User: The target is a DUF2750 domain-containing protein from Thalassospira, possibly a single domain of it: MSDVASEHPNDNRYREFLQEVGKWEGLWGLFHHGWLLHTHEGQTFCPLFATRDAAQRWGASIRTNHVAGAITLVDVIEHLIPDWQSQNIMAGICPTPALGPVLIRPDKLSAYLLGALKAAMTVQFGRKS

The starting antibody Fv is: VH: QVQLQESGPGLVKPSETLSLTCTVSGSSFSVSLVHWVRQPPGKGLEGLGVIFLMKGAKYNSALMSRVTISKDNSKSQVSLKMSSLTAADTAVYYCARPSSVVVLGVWGQGTTVTVSS VL: DIQMTQSPSSLSASLGDRVTISCSASQGDDSNLNWYQQKPDGTVKLLIYYASYLASGVPSRFSGSGSGTDYTLTISSLQPEDIATYYCQQQDFTPVTFGGGTKLEIK

Computed backbone of the complex, before any changes:
Amino acid sequence: MSDVASEHPNDNRYREFLQEVGKWEGLWGLFHHGWLLHTHEGQTFCPLFATRDAAQRWGASIRTNHVAGAITLVDVIEHLIPDWQSQNIMAGICPTPALGPVLIRPDKLSAYLLGALKAAMTVQFGRKS
Amino acid sequence: QVQLQESGPGLVKPSETLSLTCTVSGSSFSVSLVHWVRQPPGKGLEGLGVIFLMKGAKYNSALMSRVTISKDNSKSQVSLKMSSLTAADTAVYYCARPSSVVVLGVWGQGTTVTVSS
Amino acid sequence: DIQMTQSPSSLSASLGDRVTISCSASQGDDSNLNWYQQKPDGTVKLLIYYASYLASGVPSRFSGSGSGTDYTLTISSLQPEDIATYYCQQQDFTPVTFGGGTKLEIK
């Protein structure tokens, strides 16, 4: 039986997600006149993915009409996260057909995305001050 | 309110190197994911490359031997250099960056470059 | 790189006409295509994203459709301000690829 959901920055799916989004400054969601919101066991979340294929596979598994679409980190931080905070919507990182998402509060996601951008720069060039 | 402005020489000679600068204002992430696009007279739009945060830049495969894209975060600037110019490189050059769900959502006004003896 | 084939390369139509422009991609993923309008003064503006969604401020006479490798842009009733060149563009990370353009003129 797959996990329904997990919360923590140490989940390998979450670390890999942050690494990928830091590389191109974007991520994937499911879009149809707005980004998909999914409710499971009373928890509403917006699913987010590191790859288009992952978004498509999960979207198919829940039989949604939404299409995979790229989201810029600027849009996530400046527009989506504030909306999610006001509506008590969680970010749902990388659900798969077998596993529930890593649930992250919007304010924590913003901090983690900024940290991932800084970490990606540090790995490539070393820390600059 | 993100704005992009291209600057550089309007006229350059064949065999020389073109240097253009895109100055970005109005965003804290301003110089990541900036694209360069050009349009020769009477022809279509051609992507030249993009600069990333981590990997530097990626280039149009047809032009990669002649094109370099770099950035200066402290000046909020992205630069394009193109070597070994010919008349075929005469074009309007644009910089553009993402907005919302679109990778080319914000465009500069463009700067015209003529390559002529 | 993905190749974009756009047709026709130019088109003349009368005011009020329905206009359809086609775009084919050499590799296609569902709905990953944008349409741009370039006015005669050179300014470029987004019209349609993800194949069918209107950008902010775009008149409802514009619509897009298609999936996979084949996409269309439609203007239901041509207006004078629609004189422009239209480009399709696959939404990818690097480098962006445009169709060859369709120049639209009034008869």

What is the site like?

Advisor: It spans strands carrying W28, F31 and V67 to T72, loops carrying E25 and W35, and helices carrying W24, R52, D75, L117 and M121. All structures and binding effects here are inferred by computation, not observed. Numbering runs sequentially along each chain. Binder residues are marked VH or VL, and unmarked ones are the target's.

User: The start has no reliable pose, so no contacts can be assigned. With VH R97Y, VH S100G, VL S31G and VL Y53M, would it hold the target more firmly?

Advisor: No, less firmly, the predictions say. The pose stays uncertain, so contacts offer no explanation. The start remains the parent, the design that each variant builds on and is compared with.

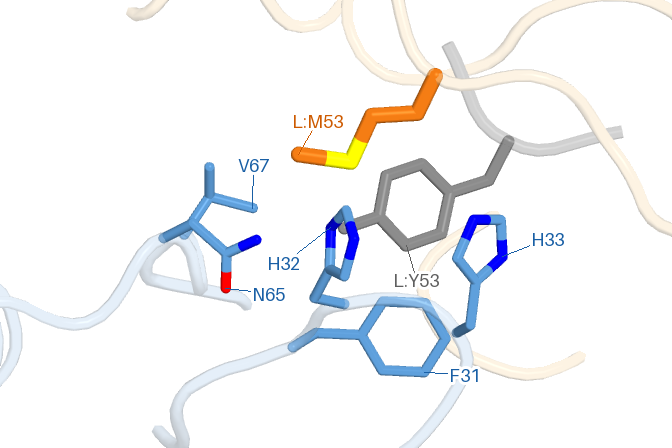
VL Y53M is shown with F31, H32 and H33, with the old side chain gray, the new one orange and target residues blue. Only one of the repeated predictions is pictured each time, with dashes for its possible hydrogen bonds; the discussion ignores those that don't recur across predictions.

User: VH M54 in CDR-H2 likewise has no assignable contacts. Is VH M54Y harmful or helpful?

Advisor: Helpful, by prediction, and it becomes the parent. A credible pose appears, with the tyrosine's backbone hydrogen-bonding to E25 and its ring lying against L117 and M121. A broad, rigid ring probably covers these hydrophobic side chains better than flexible methionine.

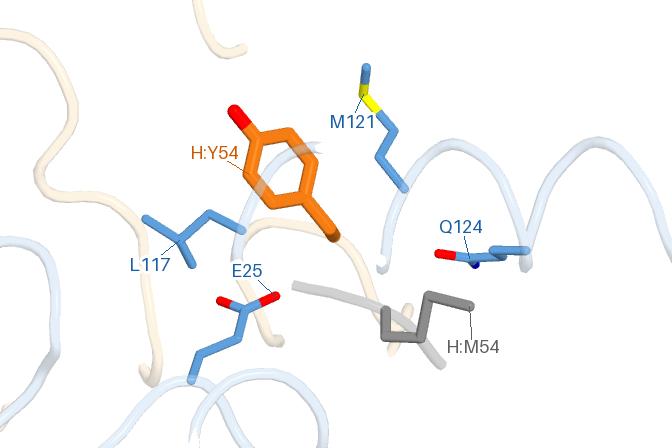
VH M54Y is shown with E25, L117 and M121, the old binder overlaid on the new pose.

User: In CDR-H3, VH S99 has no lasting contact, while VH V101 rests against F31, W35 and G69. Would VH S99Q with VH V101Y compromise the hold?

Advisor: Unlikely; the predicted hold tightens, and both carry forward. The pose shifts. The tyrosine meets W35, D75 and L80 and hydrogen-bonds to D75 through its backbone, while the glutamine only grazes D75. VH R97 switches its salt bridge from D75 to E78, and VL Y50 and VL Y53 reach W35 and F31, respectively. The gain may come from this wider rearrangement.

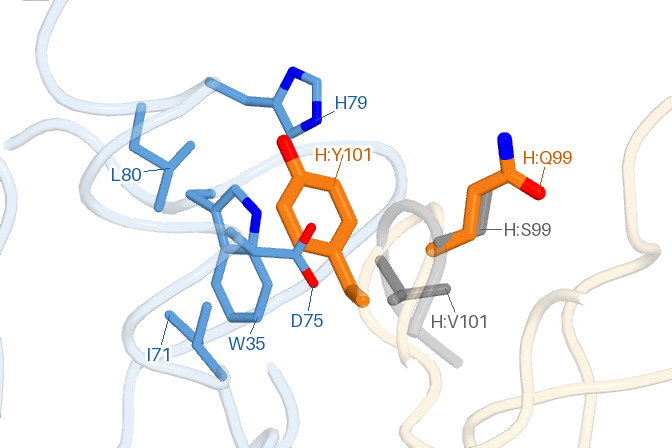
VH V101Y and VH S99Q are shown with W35, D75 and L80, the old binder overlaid on the new pose.

User: VH L33 in CDR-H1 touches T72 and V74. Would VH L33R, together with VH Y101S at that new tyrosine, give a firmer hold?

Advisor: Yes, firmer in the model, making this the parent. The arginine keeps the T72 contact and hydrogen-bonds to the backbone of W24 and E25, plausibly because its long side chain can reach exposed carbonyls. The serine makes only light contact and the E78 salt bridge goes, but VH V102 settles against A70 and I71. Neither substitution can be credited alone.

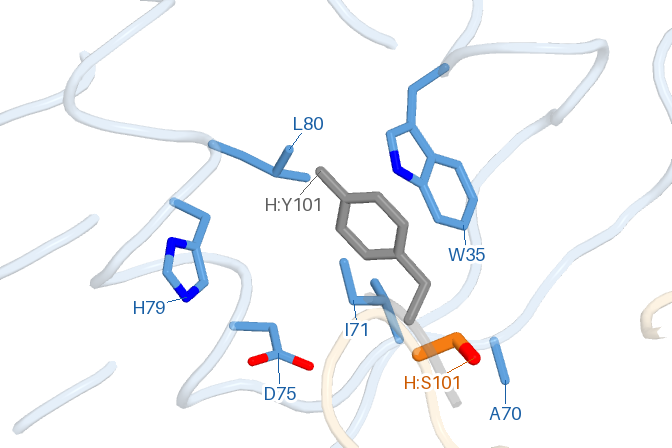
VH Y101S is shown with W35, A70, I71 and D75.

User: VH K58 and VL P95 have no persistent contacts, VH S100 brushes I71 and D75, and VL D30 brushes R52 and Q56. Do VH K58H, VH S100G, VL D30Y and VL P95S harm or help?

Advisor: They are predicted to help, and all are kept. The glycine's backbone hydrogen-bonds to D75, perhaps because it can approach more closely. The tyrosine lies against Q56 and makes a backbone hydrogen bond to R52. The histidine and serine stay out of contact. Elsewhere, VH S28 bonds to E78 and VL F93 meets W24, so the credit is hard to assign.

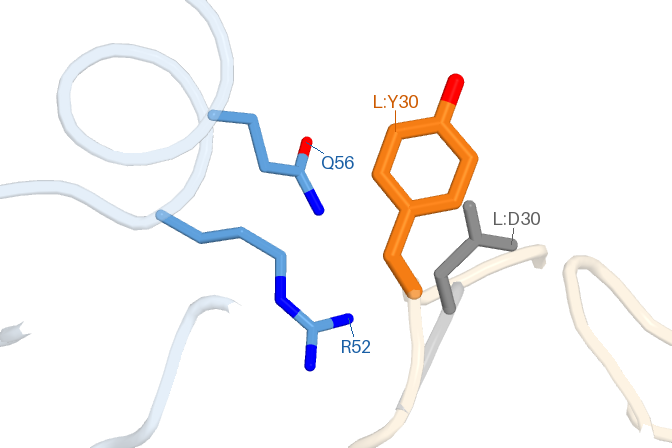
VL D30Y is shown with R52 and Q56.

User: VH Y54 now sits against L117 and K118, its backbone still bonded to E25. Would VH Y54K compromise the hold?

Advisor: Yes, the predicted hold weakens, so the parent stays. Lysine keeps the backbone bond but touches A120 instead, and neighboring VH K55 loses its own bond to E25. A thin, charged chain seems a poor substitute for the ring.

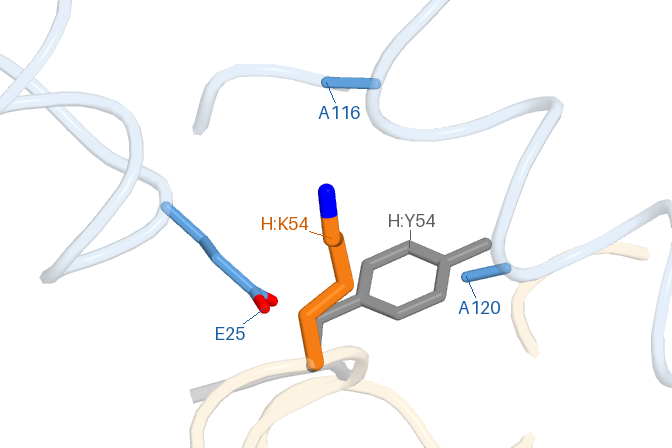
VH Y54K is shown with E25, A116 and A120, the old binder overlaid on the new pose.

User: From those same contacts, take VH Y54Q, plus VL Y30K at the tyrosine touching R52 and Q56. Would the binder hold more firmly?

Advisor: No, less firmly by prediction, and neither is kept. Glutamine retains the E25 bond and touches L117 and A120, while the lysine hardly reaches R52. Losing either ring could matter, as could placing a positive charge near an arginine.

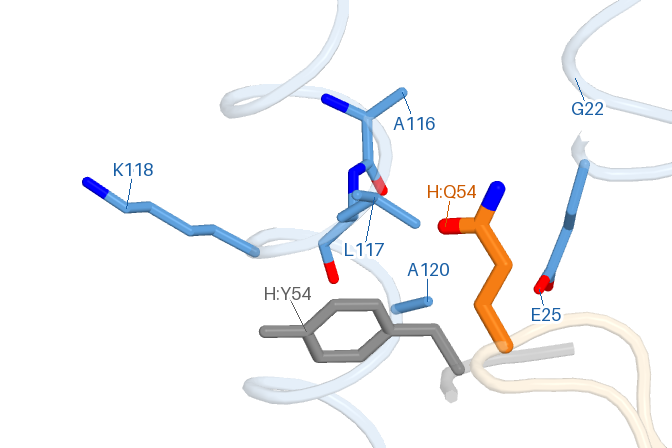
VH Y54Q is shown with E25, L117, K118 and A120.

User: VH P98 just skims T72. Is VH P98I harmful or helpful when paired with VH Y54L at the L117 and K118 contact?

Advisor: Harmful, as modelled, so the parent stands. Leucine keeps the E25 bond and touches L117 and M121, and isoleucine still only skims T72. However, VH F52 leaves W24, and VH K55 loses bonds to the backbone of A116 and L117. Hydrophobicity alone may not suffice at VH 54, though removing the proline could also alter CDR-H3.

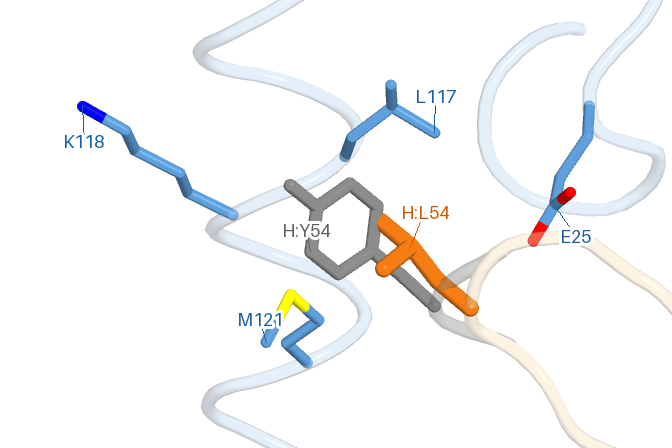
VH Y54L is shown with E25, L117, K118 and M121.

User: Would replacing that same ring through VH Y54N alone compromise the hold?

Advisor: Yes, the prediction is weaker binding, and tyrosine stays. Asparagine touches A120 instead of L117 and K118, and VH R33 and VH K55 lose hydrogen bonds. Every replacement keeps the backbone bond to E25, which suggests that tyrosine's advantage lies in its large aromatic side chain.

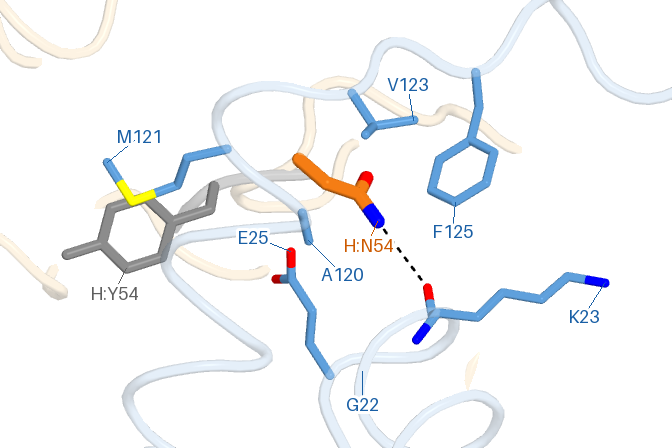
VH Y54N is shown with E25, A120 and M121.

User: VH V103 has no regular contact, while VL D29 lies against R52 with a salt bridge and a backbone hydrogen bond. Would VH V103P with VL D29I hold more firmly?

Advisor: Yes, more firmly in the predictions, giving a new parent. The local contacts do not explain it, since proline stays out of contact and isoleucine only grazes R52. Elsewhere, VH S32 meets V74, VH S101 meets W35 and VL Y50 meets V67, though VH K55 loses hydrogen bonds. Proline may stiffen CDR-H3 in a useful shape.

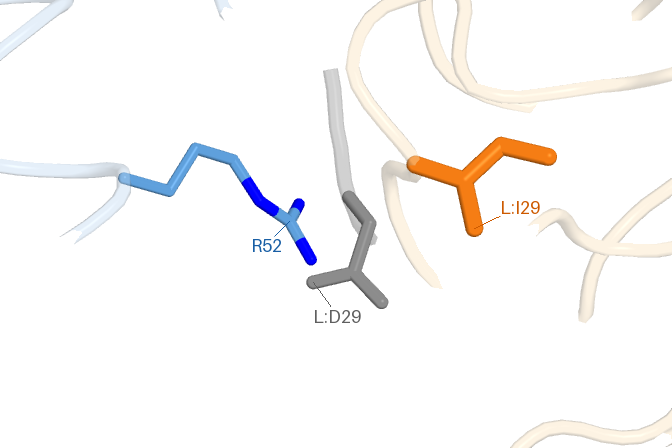
VL D29I is shown with R52.

User: VH S28 hydrogen-bonds to E78. VL Y53 in CDR-L2 rests on F31 and H33 and hydrogen-bonds to H32. Are VH S28Y and VL Y53N harmful or helpful?

Advisor: Helpful, the model suggests, and both carry forward. The new tyrosine scarcely touches E78, while asparagine keeps the F31 contact and bonds to the backbone of H33. VH S101 gains a hydrogen bond to W35, and VL Y50 one to the backbone of A70. The smaller amide may let this loop fit better, though its effect is not isolated.

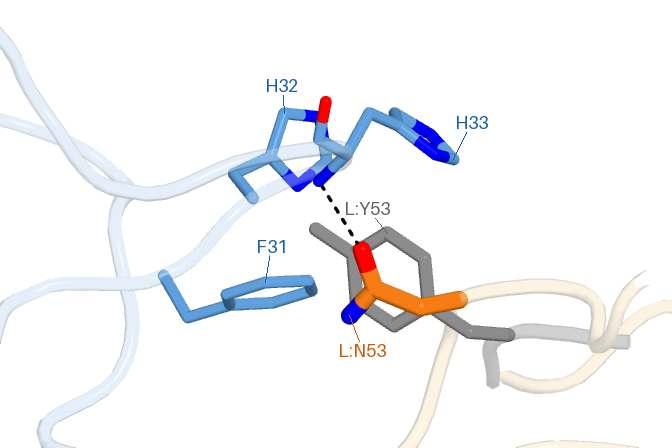
VL Y53N is shown with F31, H32 and H33.

User: VH F52 lies against W24 and E25, and VL N32 hydrogen-bonds to the backbone of A68. Would VH F52Y with VL N32L compromise the hold?

Advisor: Unlikely; the predicted hold stays about the same, and the parent is retained. Tyrosine makes the same contacts as phenylalanine, while leucine trades the hydrogen bond for contact with W28. That packing may offset the lost bond and the contacts that VL Y30, VL S31 and VL F93 give up.

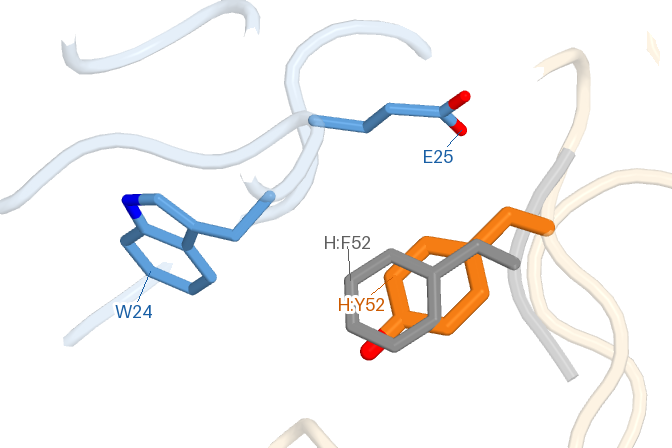
VH F52Y is shown with W24 and E25.

User: VH L53 bonds to E25 through its backbone, and VL Y30 rests on R52 and Q56. Would VH L53D with VL Y30F give a firmer hold?

Advisor: No, the predicted hold is far weaker, and both are dropped. Aspartate keeps the backbone bond and touches V74, but puts a negative charge close to E25. Phenylalanine makes no lasting contact, and the hydrogen bonds to W35 and A68 disappear. Repulsion is a plausible cause, though the missing hydroxyl may contribute.

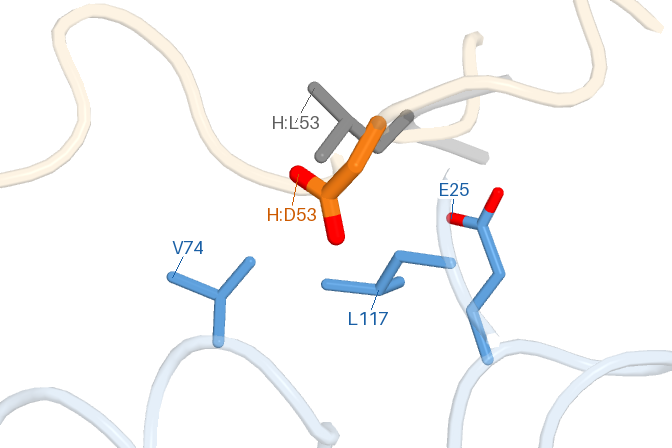
VH L53D is shown with E25, V74 and L117.

User: VH G100 lightly touches I71, D75 and H79, and VL N32 still bonds to A68. Is VH G100N with VL N32L harmful or helpful?

Advisor: Very harmful, by prediction, so the parent is unchanged. Leucine again meets W28, asparagine only brushes W35 and I71, and VH S101 loses its bond to W35. Since VL N32L was tolerated alongside VH F52Y, suspicion falls on VH G100N. The loop may need glycine's small size or backbone freedom.

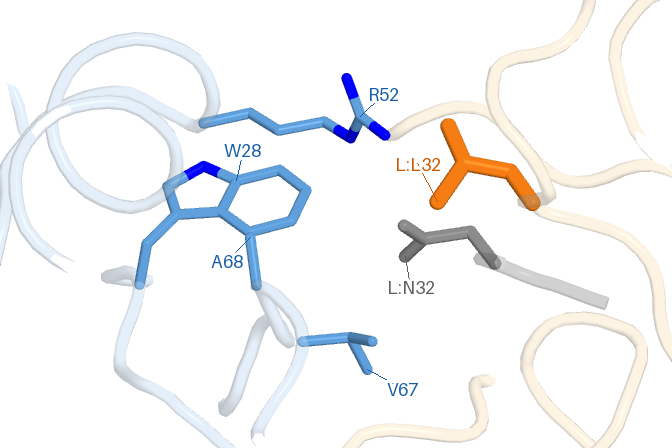
VL N32L is shown with W28, R52, V67 and A68.

User: Which design is best overall, and what does this target want?

Advisor: The variant that added VH S28Y and VL Y53N is best, with a confidently modelled interface and far better predicted binding than the start: VH: QVQLQESGPGLVKPSETLSLTCTVSGSYFSVSRVHWVRQPPGKGLEGLGVIFLYKGAHYNSALMSRVTISKDNSKSQVSLKMSSLTAADTAVYYCARPQGSVPLGVWGQGTTVTVSS VL: DIQMTQSPSSLSASLGDRVTISCSASQGIYSNLNWYQQKPDGTVKLLIYYASNLASGVPSRFSGSGSGTDYTLTISSLQPEDIATYYCQQQDFTSVTFGGGTKLEIK

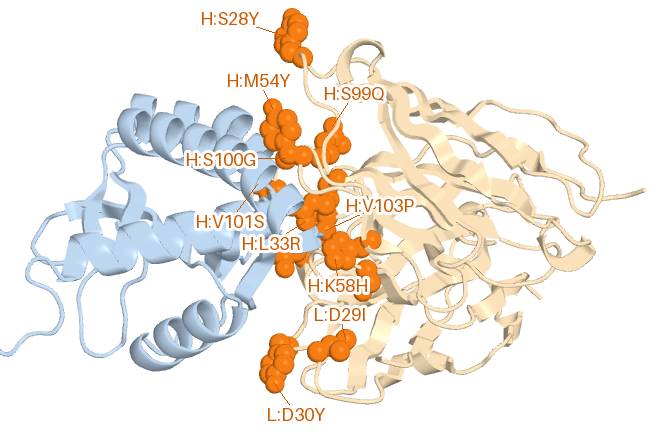
The final complex is shown with the target pale blue, the binder pale orange and side chains that differ from the start as orange spheres.

The predictions favor a grip around W24 and E25, with arginine at VH 33 bonding to their backbone, an aromatic ring at VH 52 against them, and the backbone of VH 53 to 55 bonding to E25. The clearest side-chain preference is tyrosine at VH 54, against L117 and M121.

In CDR-H3, the favored design pairs VH R97 with D75, keeps glycine at VH 100 and has a small hydrogen-bonding serine at VH 101 beside F31 and W35. VL Y49, VL Y50 and VL N53 gather around F31, VL F93 covers W24 and G26 to W28, and VL Y30 lies against R52 and Q56.

The predictions argue against giving up the ring at VH 54. Less certainly, because these substitutions came in pairs, they also disfavor an acid at VH 53, a larger residue at VH 100, and lysine or phenylalanine at VL 30.